Engineer: The target is a tetratricopeptide repeat protein from Methanoregula: MEWIYAKGIPIEAQYLYRKALDYSQRGRDDEALKYLRQSVIIAPGYAKAFFEMGNCCARLGRFDEAREKYERATHIDPRVPAHA

The starting minibinder is: SLVAIADEHLRRLEGVDASNAPSPKETLRNGLKKARAIIEKAEKEGRSITPADLEAVLPAIGDAKVEAEDSPLLQAVGQGFLDAFPPEVKAQQ

The two are predicted to dock like this:
């Protein structure tokens, strides 16, 4: 999935996002969420970071939080797939 | 200079009371020192700071900020240093 809006995202937020993906791929969604939270603090318009937070929350069984994160991602970038 | 700014933030870090959470302070201290070394090398070589230099600094400071997630004062020191990078270096890519 190519995210058009990544061009406006600060380098720090992108680093934190990539680090979170590494943790998530290893099944460590709690650590991934720590990195993603800092990423969206720096870049509140980082739709794919919110989308990945939704994925992490869903894998952890935190479905209300997952829905909230997916809705944030879709609000920022309407082309984001709806999961709710 | 960015080295002098790193030294300023190292001094500010030492003033932050983190007795309840000493590990995040130590991680951030080590991160700032590593970042300072990277930047000092670039400046001693007579070259401008680049986006690649910022990317080299990010593991040292970014991870430390995540560890200090619950410490606003420690986060402010780390972010304050990153905010001092020239706008053209921090610009979104």

How does it sit?

Analyst: All structures and binding outcomes here are computed, not measured. The binder lays its third helix across the target's helices. Binder L54, E55, L58 and P59 cover a patch around target I11 and Y15, while V66 rests against target K34, Y35 and Q38. Binder D63 hydrogen-bonds to both tyrosines, and D63, K65 and E69 form salt bridges with target K19, E12 and R37, respectively.

Engineer: Is this binder improved by P59->A + G62->L + S71->N?

Analyst: It appears so; predicted binding improves, and this becomes the parent sequence. Glycine barely reached target L16, whereas L62 fills the space against target E12, Y15 and L16. A59 still touches Y15, and loop position 71 stays off the interface. Binder E55 gains a salt bridge to target R18, K90 replaces K65 as E12's partner, and L58 leaves Y15. Leucine's packing is a plausible cause, though the edits come together.

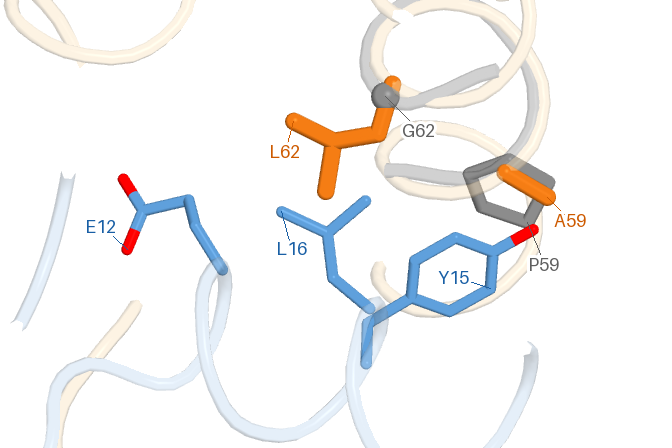
G62->L and P59->A beside target E12, Y15 and L16, with old side chains gray, new ones orange and target residues blue. Throughout, dashed lines are the polar contacts of just the one model drawn; some don't hold up in repeat predictions, and the text doesn't count them.

Engineer: If we swap in L58->F, does the binder hold on any differently?

Analyst: Yes, it is predicted to lose hold. This third-helix position trades target I11 for E12, while binder K90 picks up target I4. Binder L54 loses I11 and E55 loses R18, suggesting that the ring disturbs its neighbors.

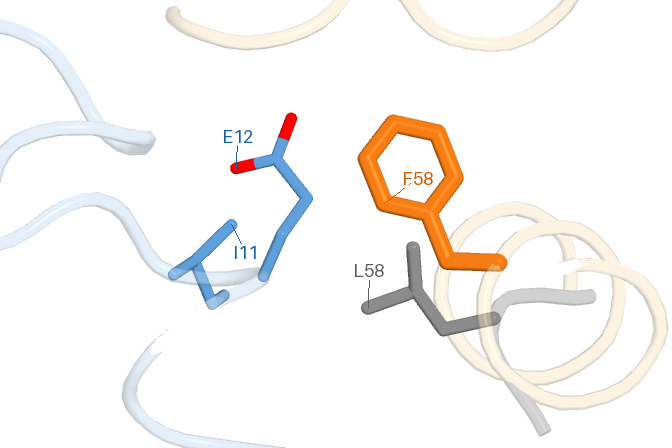
L58->F beside target I11 and E12.

Engineer: Is the interaction likely to be reinforced by K90->Q?

Analyst: No, likely badly undermined. From the fourth helix, lysine lies against target I11 and pairs with E12. Neutral glutamine does neither, touching target W3 instead.

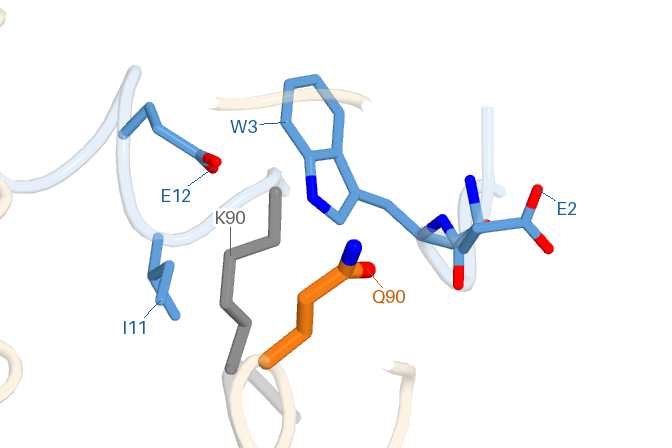
K90->Q with target E2, W3, I11 and E12.

Engineer: Does Q75->K improve the binder?

Analyst: It appears not; predicted binding worsens. Both side chains only graze target Q38 from the fourth helix, so the contacts don't explain it.

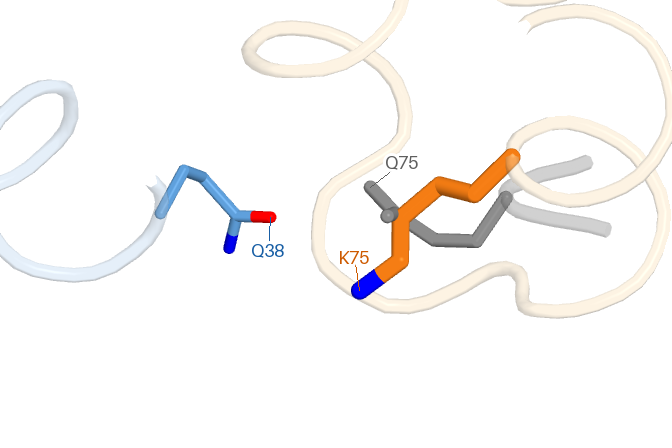
Q75->K near target Q38.

Engineer: Does E55->D + L58->M + Q79->N change its hold?

Analyst: Yes, the modelled hold weakens. The shorter D55 loses the bridge to target R18, and N79 loses a faint touch on target E12 and I42. M58 keeps target I11 and adds E12, but binder L54 comes off I11. Reduced reach may matter, though no edit is isolated.

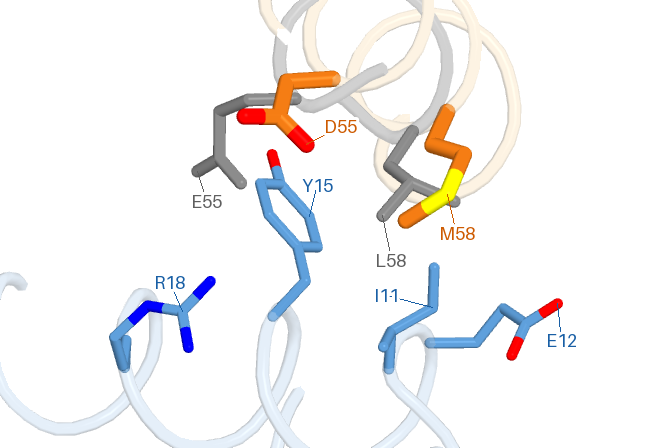
L58->M and E55->D with target I11, E12, Y15 and R18.

Engineer: Is E55->M + Q75->W + K90->W likely to reinforce the interaction?

Analyst: No, it is likely severely undermined, and no reliable pose emerges. The variant removes the charges that paired with target R18 and E12 and adds bulk near Q38. Any of these could contribute.

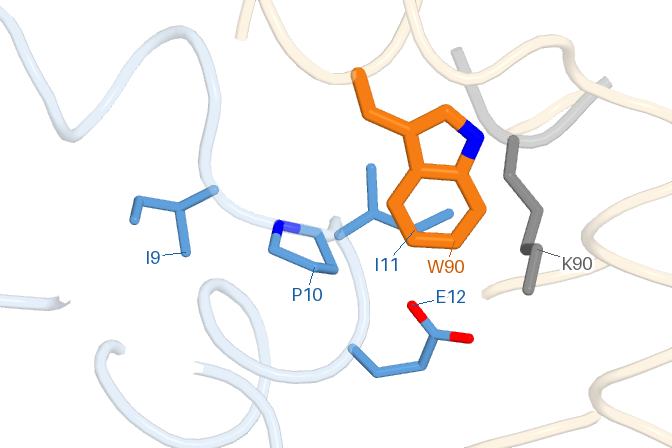
K90->W laid onto the parent's pose, with target I9, P10, I11 and E12.

Engineer: Is the binder improved by L62->K?

Analyst: It appears not; predicted binding is far worse, with no dependable placement. Leucine sits against target E12, Y15 and L16, and a charge probably suits that largely greasy spot poorly, even with a glutamate nearby.

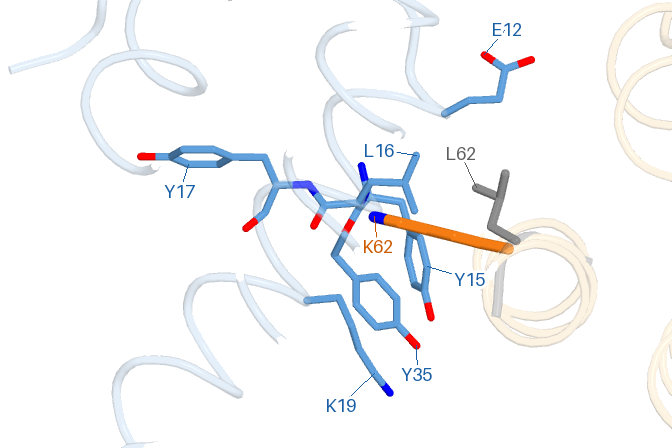
L62->K laid onto the parent's pose, with target E12, Y15, L16, Y17, K19 and Y35.

Engineer: With K90->V, does it hold on differently?

Analyst: Yes, it is expected to lose hold. Valine makes no lasting target contact, giving up I11 and E12, and binder L54 also leaves I11. As with glutamine, lysine's reach and charge seem to be missed.

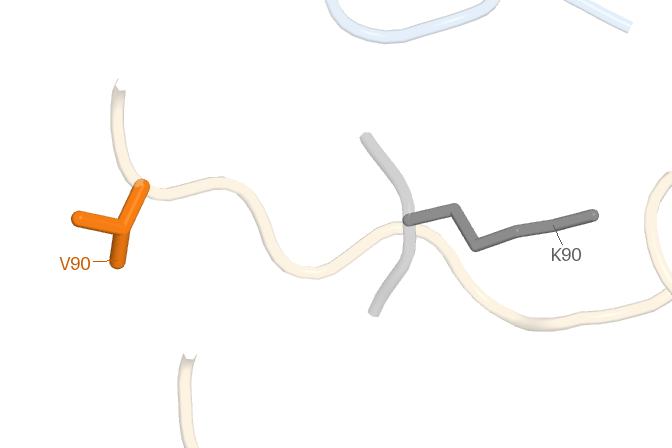
K90->V with the parent laid onto the variant's pose and no target residue close enough to draw.

Engineer: Is L62->F likely to strengthen the interaction?

Analyst: No, likely much weakened, leaving the pose uncertain. Phenylalanine is hydrophobic too, so the space by target E12, Y15 and L16 seems to select for size and shape as well.

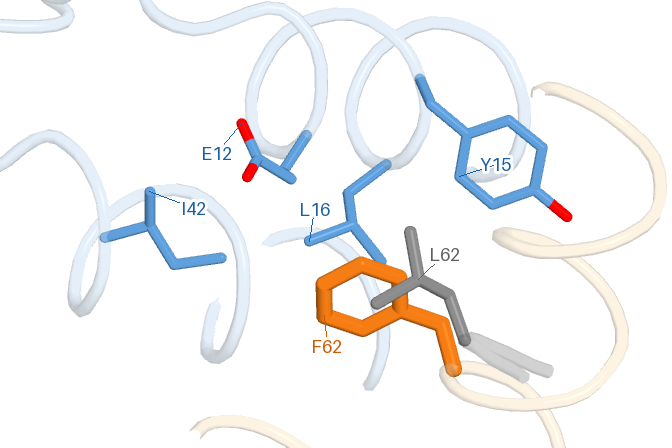
L62->F with target E12, Y15, L16 and I42.

Engineer: Does K65->R make a better binder?

Analyst: It appears so; predicted binding improves, giving a new parent sequence. Lysine only brushed target Q38 from the third helix. Arginine hydrogen-bonds to it and lies against both Q38 and I42, probably helped by its broad, donor-rich tip. The pose shifts, and binder Q79 gains a hydrogen bond to target E12.

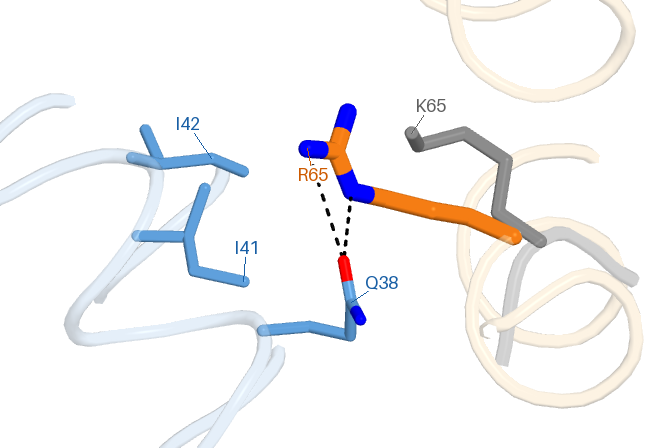
K65->R beside target Q38, I41 and I42.

Engineer: Does swapping in P51->S + E69->T + D83->M alter the hold?

Analyst: Yes, the predicted hold falls sharply. Binder position 51 makes no steady contact either way. T69, in a loop, loses the bridge to target R37 and barely reaches Q38. M83 removes a negative charge near target E12, but binder Q79 loses its bond there. The lost polar links may outweigh any relief from repulsion.

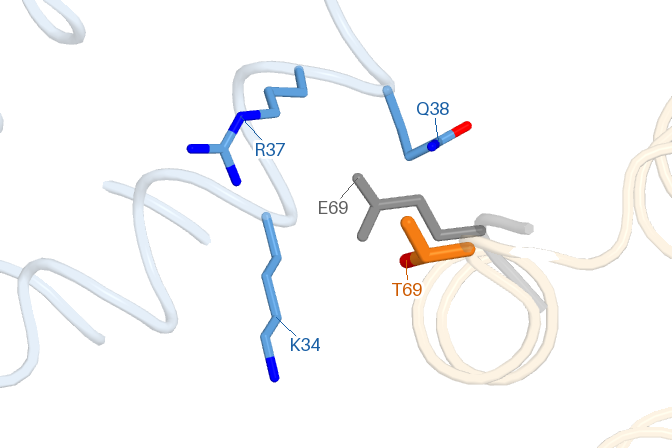
E69->T with target K34, R37 and Q38.

Engineer: On this parent sequence, is K90->Q likely to reinforce the interaction?

Analyst: No, likely badly undermined again. This time glutamine keeps the contact with target I11 yet still lacks the E12 salt bridge, which points to the charge.

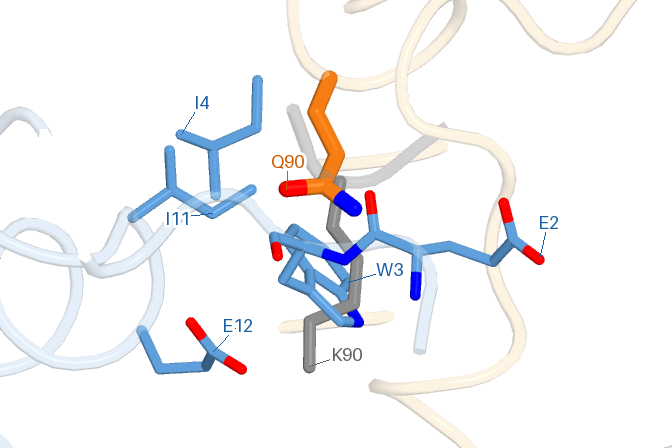
K90->Q with target E2, W3, I4, I11 and E12.

Engineer: Is the binder improved by A59->L + R65->W + Q92->L?

Analyst: It appears not; predicted binding is far worse, without a trustworthy pose. Leucine may crowd target Y15, and tryptophan may not reproduce arginine's fit against target Q38 and I42. Binder Q92 had no steady contact to lose. The effects cannot be separated.

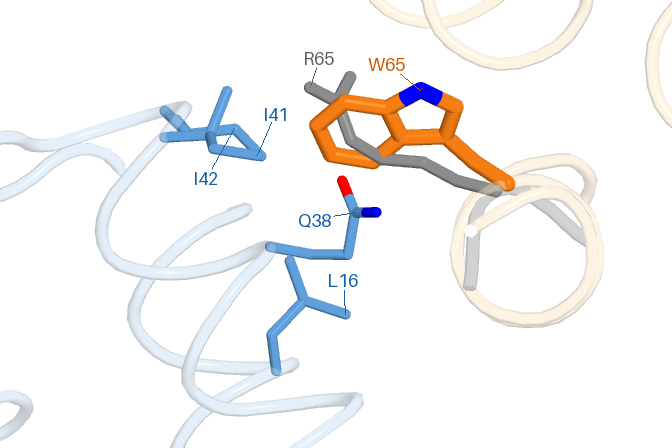
R65->W with target L16, Q38, I41 and I42.

Engineer: Does E69->N hold the target any differently?

Analyst: Yes, it is predicted to lose hold. The shorter, neutral asparagine only skims target R37 and Q38. This single edit suggests the loop's salt bridge to R37 matters.

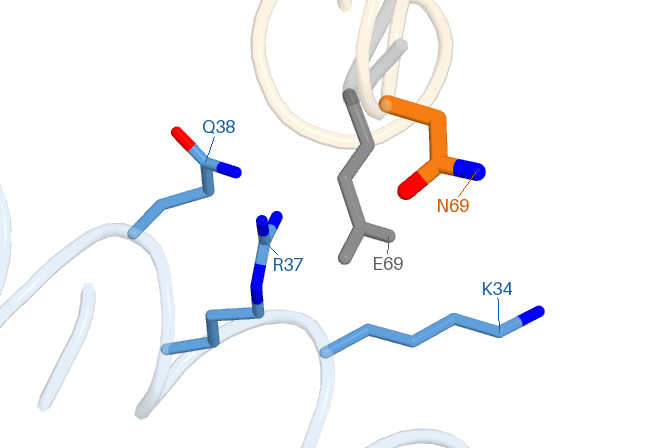
E69->N with target K34, R37 and Q38.

Engineer: Is the interaction likely to be reinforced by D63->V + L82->K + K90->V?

Analyst: No, likely severely undermined, with no reliable placement. Valine cannot make D63's hydrogen bonds to target Y15 and Y35, and binder L82 had only grazed target E12. K90->V was unfavorable alone on an earlier parent, so D63 cannot take all the blame.

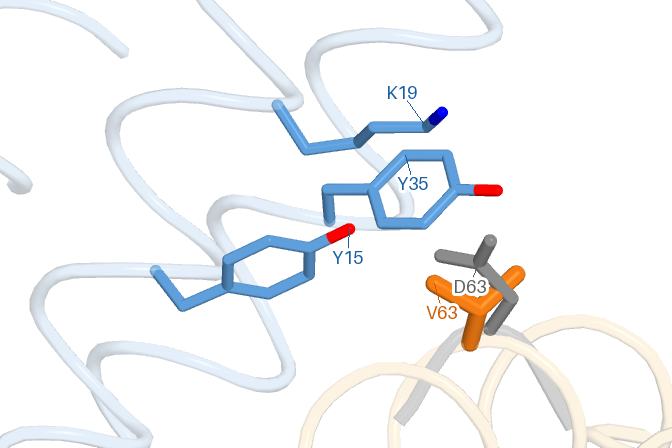
D63->V with target Y15, K19 and Y35.

Engineer: Does P86->L improve the binder?

Analyst: It appears so; predicted binding improves, and the edit joins the parent sequence. Proline made no steady contact from the fourth helix. Leucine reaches target I11, taking over that packing from binder K90. A fully nonpolar partner probably suits isoleucine better.

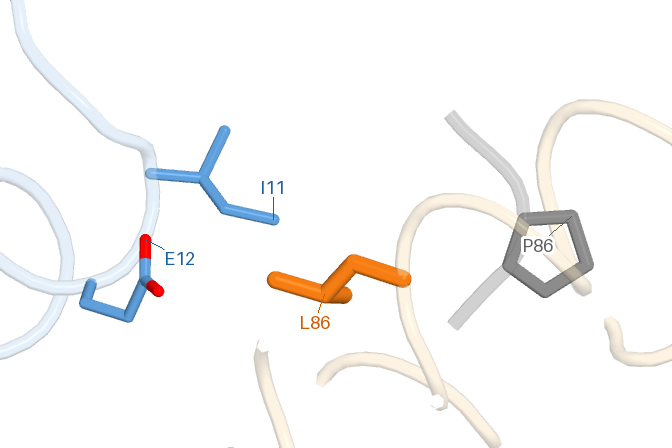
P86->L beside target I11 and E12, with the parent laid onto the variant's pose.

Engineer: With L62->I + R65->Y + L86->E, does the hold change?

Analyst: Yes, the predicted hold collapses and the pose becomes uncertain. The variant changes the branching against target Y15 and L16, replaces the arginine at target Q38, and puts an acid by I11, near negative E12. Each is a plausible cost, but none is isolated.

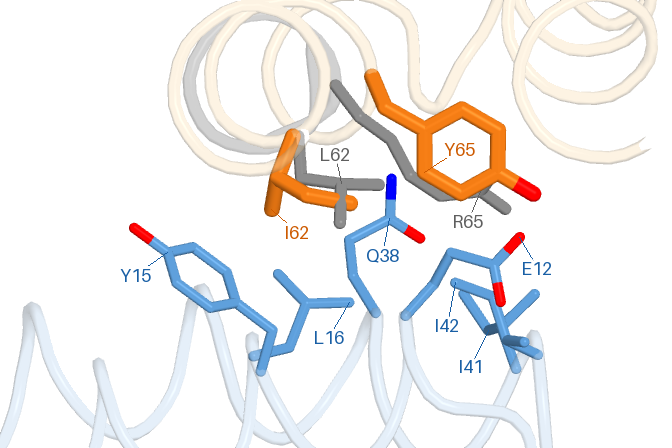
L62->I and R65->Y with target E12, Y15, L16, Q38, I41 and I42.

Engineer: Which design comes out best?

Analyst: The one carrying P59->A + G62->L + K65->R + S71->N + P86->L. It has a confidently modelled interface and far better predicted binding than the start.

Its sequence is: SLVAIADEHLRRLEGVDASNAPSPKETLRNGLKKARAIIEKAEKEGRSITPADLEAVLAAILDARVEAEDNPLLQAVGQGFLDAFLPEVKAQQ

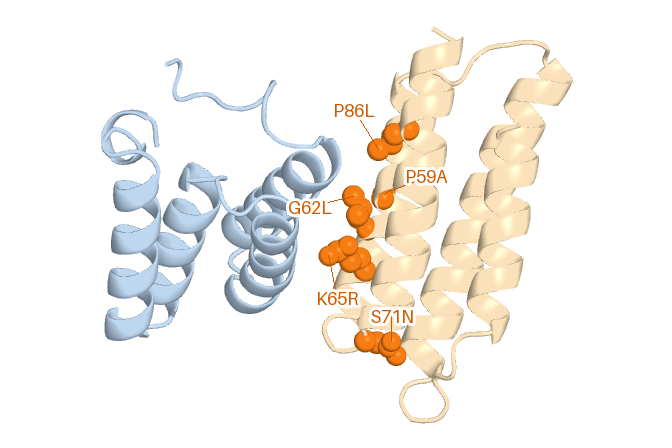
The final complex, with the target pale blue, the binder pale orange and side chains that differ from the start as orange spheres.

Engineer: What does this target want from a binder?

Analyst: The predictions favor nonpolar cover over target I11, Y15 and L16, supplied by binder leucines 58, 62 and 86, with A59 alongside. Binder V66 covers target K34, Y35 and Q38.

Around that core, they favor arginine at binder position 65 for target Q38 and I42, and glutamate at 69 for target R37. Binder E55 pairs with target R18, D63 bonds to both tyrosines, and Q79 bonds to E12, though these three are only edited in combinations. Lysine at 90 beats every replacement tried, all before L86 arrives, although it is not among the final design's main contacts.

The predictions argue against phenylalanine at 58 or 62, lysine at 62 or 75, and neutral replacements that give up the salt bridges at 69 and 90.